The target was a DUF4287 domain-containing protein from the Bacteroidota/Chlorobiota group, and its sequence here may cover only one domain.

Target sequence: MSFQAYLDNIKAKTGKTPEDFQKLAEAKGLLEKGALKPTTKAGDIVQWLKEDFELGHGHAMAIYAWFKGKRE

Starting binder, a nanobody (VHH): EVQLVESGGGLVQPGGSLRLSCAASGFTISRYAFAWFRQAPGKEREGVSGIEVSSGSTYYADSVKGRFTISSDNAKNTVYLQMNSLRPEDTAVYYCARRVPGPRGWGDELYVSYWGKGTLVTVSS

A model of the two together, with the target as the first chain:
């Protein structure tokens, strides 16, 4: 599944863009000034997205990759 | 599967009362936050009231303060909105929403994780 297909599926399921998740992650203290904190691990993002949005591992990892700068 | 099902909407005269229910299934409400939103025809959806179930903290839009009361019942896995002294401007589709916990943005759709289907409330003579 392509990166964009993951993001499209996430939008279909949650109604949210990666930018929305970035704002939510900032509010939770997982990001600072648009970047992952050094203490924030991939597992933290995956667990958060699974618990709050019922996203599967692959979809949650796509959001994590977005936070790390992936766009394609 | 997470579901939120609203009920209790209907037609009521000005000054009347209704109680909306939001029955949750697929999860237990006790660790979550909820809000009621409403959307009148031609208007943007707006936050009406919110609750942090674990702490009991509640929030209200100024337009409904003193008239509406949000509550929850863990045994029934249900969130309620008691609406008193209803006015024609309260006419809207009312949506129950599960939201990400925290005091910031209780009425902001950004923090909503699941929406109910909505229930129509019409306040008219």
């Amino acid at each position: 599944m392509s990166f964009q297909a993951y993001l499209d599926n996430i939008k279909a399921k949650t109604g949210k863009t990666p930018e929305d998740f970035q704002k939510l992650a900032e509010a939770k203290g997982l990001l600072e000034k648009g970047a992952l904190k050094p203490t924030t691990k991939a597992g933290d993002i995956v667990q958060w997205l699974k618990e709050d949005f019922e996203l599967g591992h692959g979809h949650a990892m796509a959001i994590y990759a977005w936070f790390k700068g992936k766009r394609e | 599967e997470v579901q939120l099902v609203e009920s209790g909407g209907g037609l009521v005269q000005p000054g009347g009362s209704l109680r909306l229910s939001c029955a949750a299934s697929g999860f237990t409400i006790s660790r979550y936050a909820f809000a009621w939103f409403r959307q009148a025809p031609g208007k943007e959806r707006e936050g009406v009231s919110g609750i942090e179930v674990s702490s009991g903290s509640t929030y209200y839009a100024d337009s409904v303060k003193g008239r509406f009361t949000i509550s929850s019942d863990n045994a029934k896995n249900t969130v309620y909105l008691q609406m008193n002294s209803l006015r024609p401007e309260d006419t809207a589709v009312y949506y129950c929403a599960r939201r990400v916990p925290g005091p910031r943005g209780w009425g902001d759709e950004l923090y909503v994780s699941y929406w109910g289907k909505g229930t129509l409330v019409t306040v008219s003579s």

Numbering ran sequentially along each chain, not by an antibody scheme. Every structure and outcome here was computed, and none was measured at the bench.

The target's site included a helical stretch bearing D20, K23, L24, A27 and K28, the loop residue K16, and an acidic patch where E51, D52 and E54 flanked F53. The nanobody met it mainly through CDR3. Binder E109, L110 and V112 used their backbones to hydrogen-bond with K16, L110 and Y111 lay against the helix, and V100 and S113 touched F53. Binder R98, Y114 and framework V2 reached the acidic patch. Each round was compared with the parent, the best design up to that point.

## Round 1: positions 110 and 114

L110F with Y114S, both in CDR3, gave a large predicted loss. In the parent, L110 had packed against target D20, K23 and L24, while Y114 had rested on target E54 and hydrogen-bonded to it. The variant had no reliable pose. A rigid ring at 110 or the shortened reach at 114 could each have been responsible.

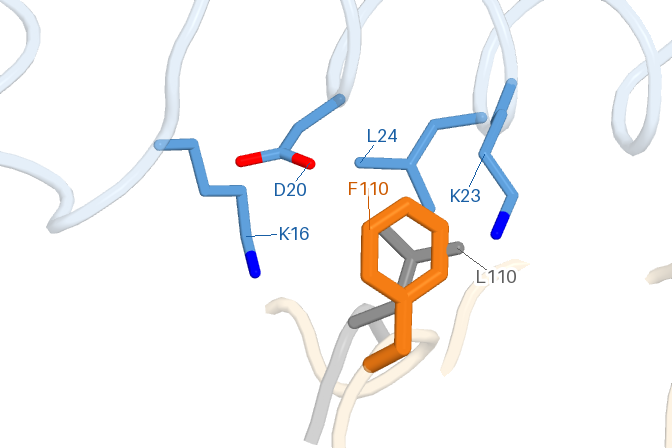
Binder L110F beside target K16, D20, K23 and L24, with the old side chain in gray, the new one in orange and target residues in blue. In every panel, a dashed line is a polar contact in that particular model; only those that persist from model to model count as bonds in the text.

## Round 2: positions 32, 110 and 113

Y32D in CDR1, with L110P and S113I in CDR3, was strongly disfavored by the calculation. Y32 had grazed target E51, L110 had hydrogen-bonded to target K16, and S113 had touched target F53. No dependable complex emerged. Aspartate brought negative charge toward an acidic patch, proline removed a backbone NH, and isoleucine added bulk, but their effects could not be separated.

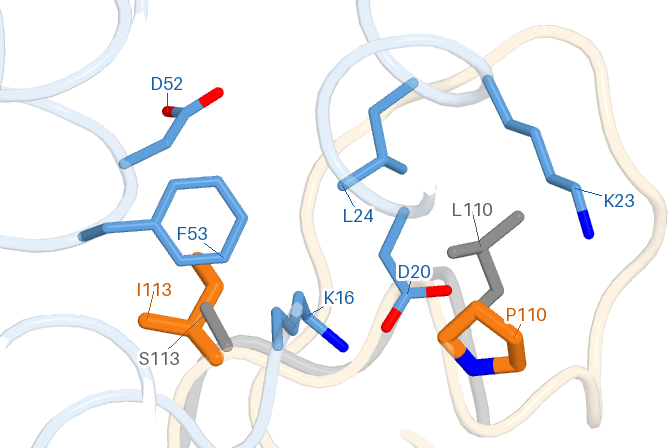
Binder L110P and S113I, laid onto the parent's pose, with target K16, D20, K23, L24, D52 and F53.

## Round 3: position 110

L110Y alone was expected to make a much weaker binder. Leucine's fit against target D20, K23 and L24 gave way to an uncertain pose. Long charged side chains offer nonpolar stems for packing, and the surface these formed with L24 probably suited a compact aliphatic group better than a broad phenol ring.

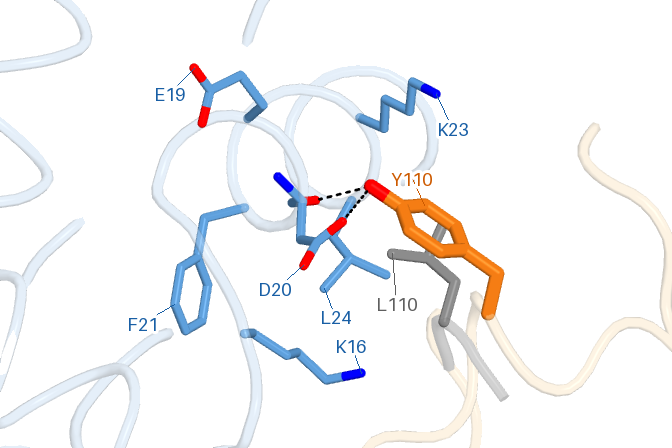
Binder L110Y with target K16, E19, D20, F21, K23 and L24.

## Round 4: position 110

L110G was computed to be highly unfavorable, and the binder could not be placed with confidence. Glycine could in principle have kept the backbone hydrogen bond to target K16, but it offered no side chain to the helix and made the loop more flexible. The backbone alone appeared insufficient here.

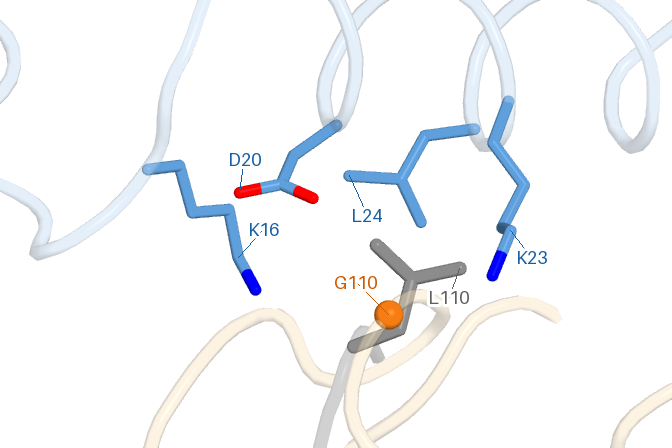
Binder L110G with target K16, D20, K23 and L24.

## Round 5: positions 110 and 114

Pairing L110W with Y114R produced a large predicted loss. L110 had sat on the target helix and Y114 on target E54, and the variant had no trustworthy pose. Arginine might have complemented E54, but any benefit would have been hidden if the bulky indole at 110 fitted as poorly as tyrosine seemed to.

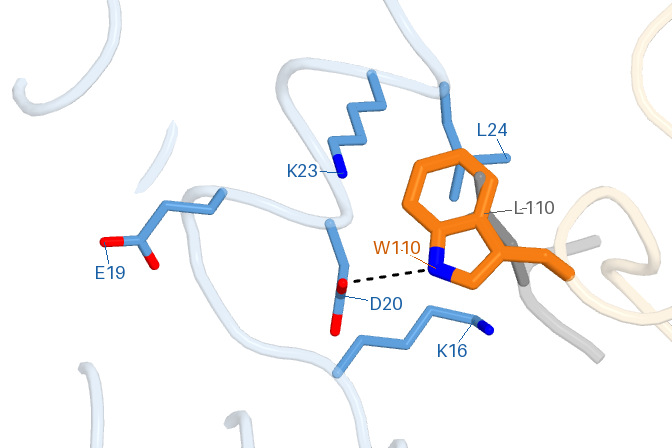
Binder L110W with target K16, E19, D20, K23 and L24.

## Round 6: position 108

D108N left predicted binding about the same, and the parent was kept. Neither aspartate nor asparagine at this CDR3 position held a lasting contact with the target. Removing the charge while preserving the shape seemed to matter little there.

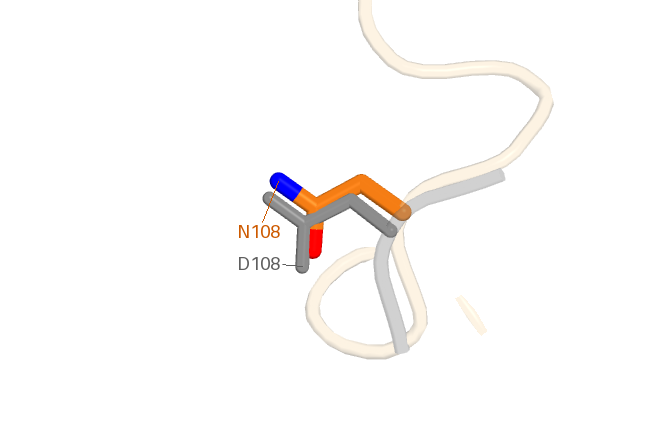
Binder D108N, with no target residue close enough to be drawn.

## Round 7: positions 98 and 111

The calculation strongly disfavored R98Y combined with Y111L, both in CDR3. R98 had hydrogen-bonded to the backbone of target D52, and Y111 had covered target L24. With the variant's placement unresolved, two explanations remained plausible: the loss of a positive charge near the acidic patch, and the loss of an aromatic face against the helix.

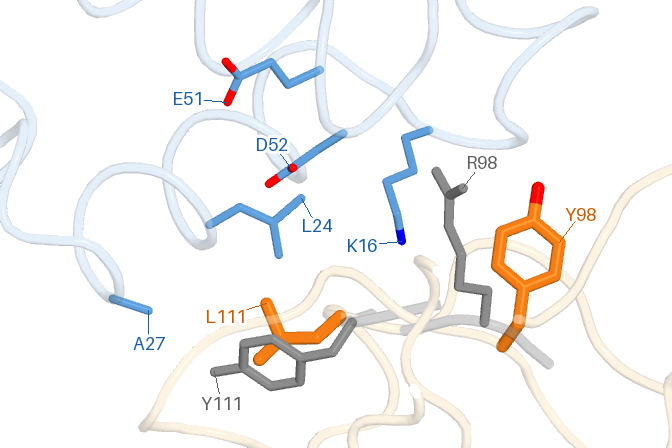
Binder R98Y and Y111L with target K16, L24, A27, E51 and D52.

## Round 8: position 32

Y32L was expected to give a weaker binder, though the setback was smaller than the earlier ones. Tyrosine had only brushed target E51, yet the leucine variant lacked a convincing pose. That faint contact did not explain the result well, although a purely nonpolar side chain may have been a poor neighbor for the acidic patch.

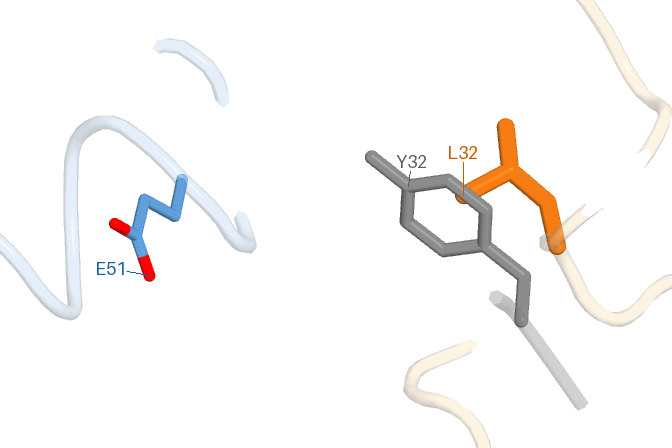
Binder Y32L with target E51.

## Round 9: position 110

For L110I, the predicted loss was large. The pose in which leucine met target K16, D20, K23 and L24 was no longer reliably recovered. Isoleucine matches leucine in size and is similarly hydrophobic, but it branches closer to the backbone. Together with the tyrosine and glycine results, this suggested that position 110 depended on leucine's particular shape.

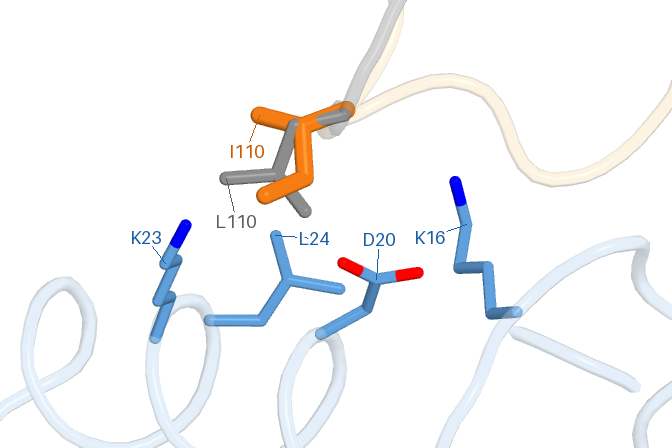
Binder L110I with target K16, D20, K23 and L24.

## Round 10: position 32

Y32R was favored by the calculation and became the new parent. Where tyrosine had made only glancing contact with target E51, arginine hydrogen-bonded to that residue's backbone. Elsewhere, binder Y114 stopped packing on target E54. A long, positively charged donor plausibly suited this acidic patch, offering what neither leucine nor aspartate could.

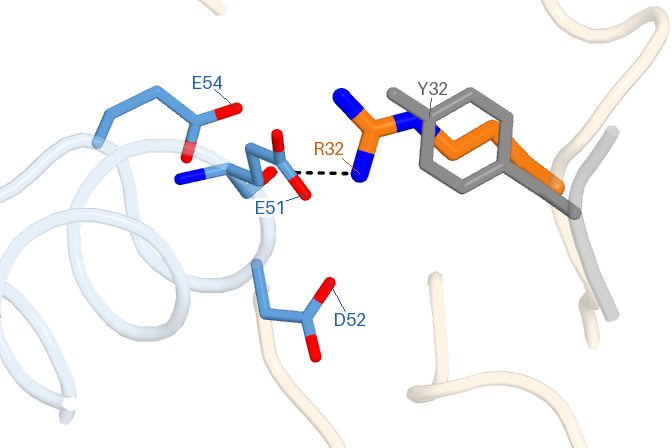
Binder Y32R with target E51, D52 and E54.

## Round 11: positions 110, 112 and 113

Together, L110F, V112D and S113R were expected to make a far weaker binder. In the parent, the backbones of L110 and V112 had hydrogen-bonded to target K16, and S113 had lain against target F53. The variant found no secure placement. An aromatic ring at 110 was already suspect, and adding charges along this closely fitted CDR3 segment may have compounded the problem.

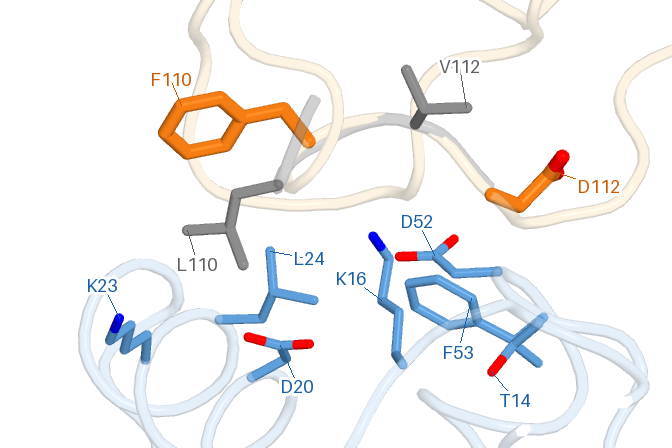
Binder L110F and V112D, laid onto the parent's pose, with target T14, K16, D20, K23, L24, D52 and F53.

## Round 12: positions 98 and 113

R98Y with S113D was computed to be very unfavorable, leaving the pose in doubt. In this parent, R98 had formed a salt bridge with target E54, and S113 had packed on target F53. The pair removed a positive charge and added a negative one near the target's acidic residues, a likely mismatch, although neither replacement was tested alone.

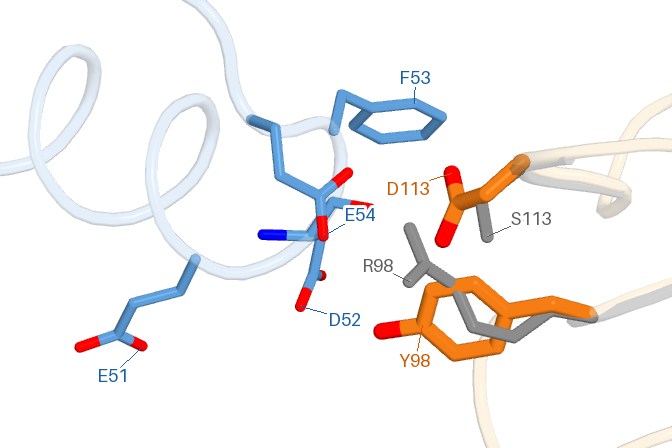
Binder S113D and R98Y, laid onto the parent's pose, with target E51, D52, F53 and E54.

## Round 13: positions 101 and 113

P101N and S113A, both in CDR3, brought a predicted gain and were carried forward. Position 101 had no stable target contact before or after, and alanine packed on target F53 as serine had. The new contacts lay elsewhere: binder R32 formed a salt bridge with target E51, and binder Y114 gained hydrogen bonds to target E54 and the F53 backbone. A methyl group may have suited the phenyl ring better, or removing proline may have let the loop settle.

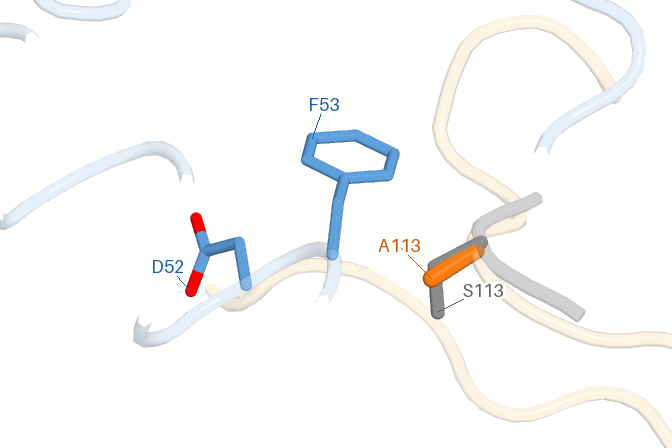
Binder S113A with target D52 and F53.

## Round 14: positions 103, 109 and 113

The CDR3 combination P103Y, E109Q and A113Y was heavily disfavored by the calculation. P103 had made no consistent target contact, the E109 backbone had hydrogen-bonded to target K16, and A113 had sat against target F53. No well-defined pose remained. Crowding by tyrosine at 113 was a reasonable suspect, though the other replacements could have contributed.

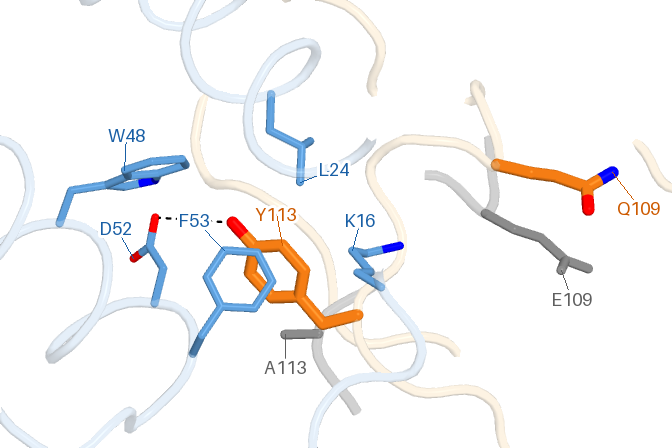
Binder A113Y and E109Q with target K16, L24, W48, D52 and F53.

## Round 15: positions 57, 102 and 111

S57T in CDR2, with G102L and Y111F in CDR3, was expected to give a stronger binder, and this variant became the parent. Glycine 102 had made no lasting contact, whereas leucine packed on target A27 and K28. F111 kept tyrosine's packing on target L24 and A27, and position 57 stayed out of steady contact. Binder R104 also came to rest on A27, while R32 lost its salt bridge with target E51. Wider coverage of the helix was a plausible explanation, but no single replacement could be credited.

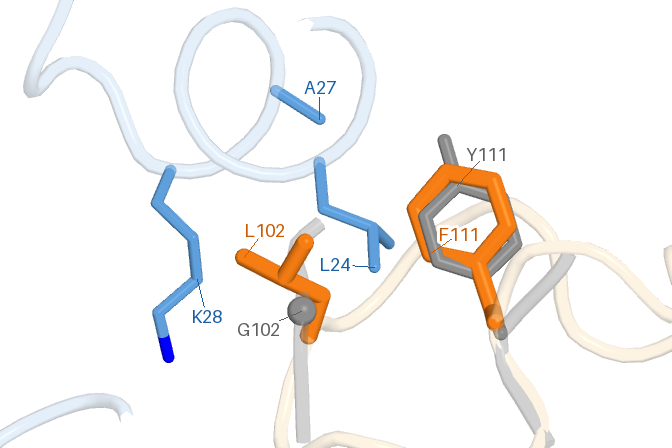
Binder Y111F and G102L with target L24, A27 and K28.

## Round 16: position 109

E109Q on its own was computed to be roughly neutral and was not kept. The backbone hydrogen bond to target K16 faded to a marginal touch, so that bond seemed dispensable in this parent. By inference, the predicted loss in round 14 probably owed more to one or both tyrosines.

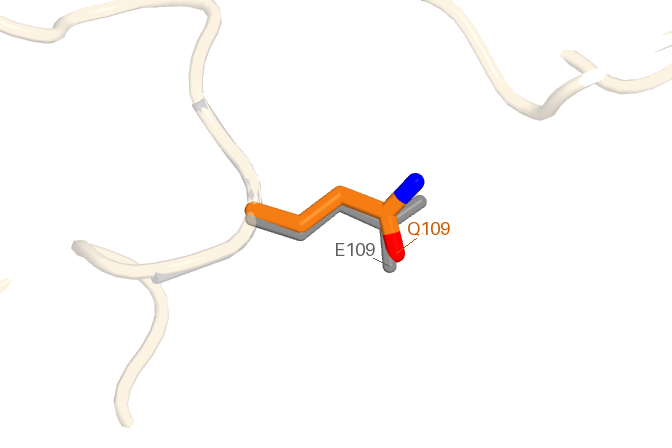
Binder E109Q, with no target residue near enough to be drawn.

## What the target wanted

The best design came from round 15 and carried Y32R, S57T, P101N, G102L, Y111F and S113A. It had a confidently modelled interface and was expected to be a much stronger binder than the starting nanobody.

Final sequence: EVQLVESGGGLVQPGGSLRLSCAASGFTISRRAFAWFRQAPGKEREGVSGIEVSSGTTYYADSVKGRFTISSDNAKNTVYLQMNSLRPEDTAVYYCARRVNLPRGWGDELFVAYWGKGTLVTVSS

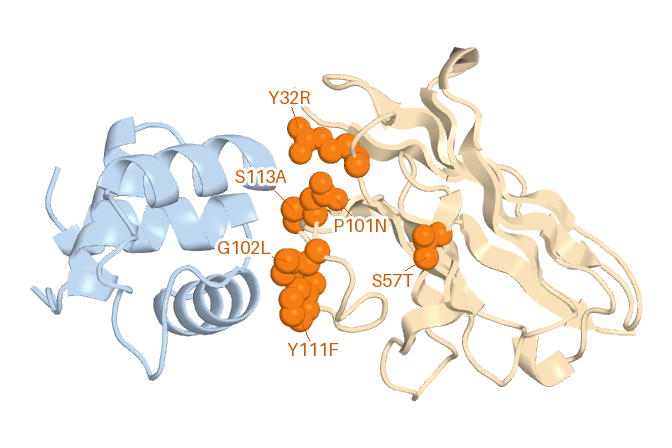
The whole final complex, with the target in pale blue, the binder in pale orange and side chains that differ from the start as orange spheres.

Along the target helix, the predictions favored nonpolar packing with a precise fit. Binder position 110 needed leucine against D20, K23 and L24, with the backbones of 110 and 112 hydrogen-bonded to K16. The best design extended this surface with an aromatic ring at 111 over L24 and A27, leucine at 102 against A27 and K28, and R104 on A27.

At the acidic patch, they favored positive charges and hydrogen-bond donors. Binder R32 and R98 bonded to the backbones of target E51 and D52, respectively, and both formed salt bridges with E54. Around target F53, the favored arrangement was a small side chain at binder 113, flanked by V100 and by Y114, which also hydrogen-bonded to E54.

The predictions argued against tyrosine, glycine or even isoleucine at 110, and against leucine at 32. On weaker evidence, from combined replacements, they also discouraged other substitutes at 110, bulk or charge at 113, aspartate at 32 or 112, and giving up R98 or Y114.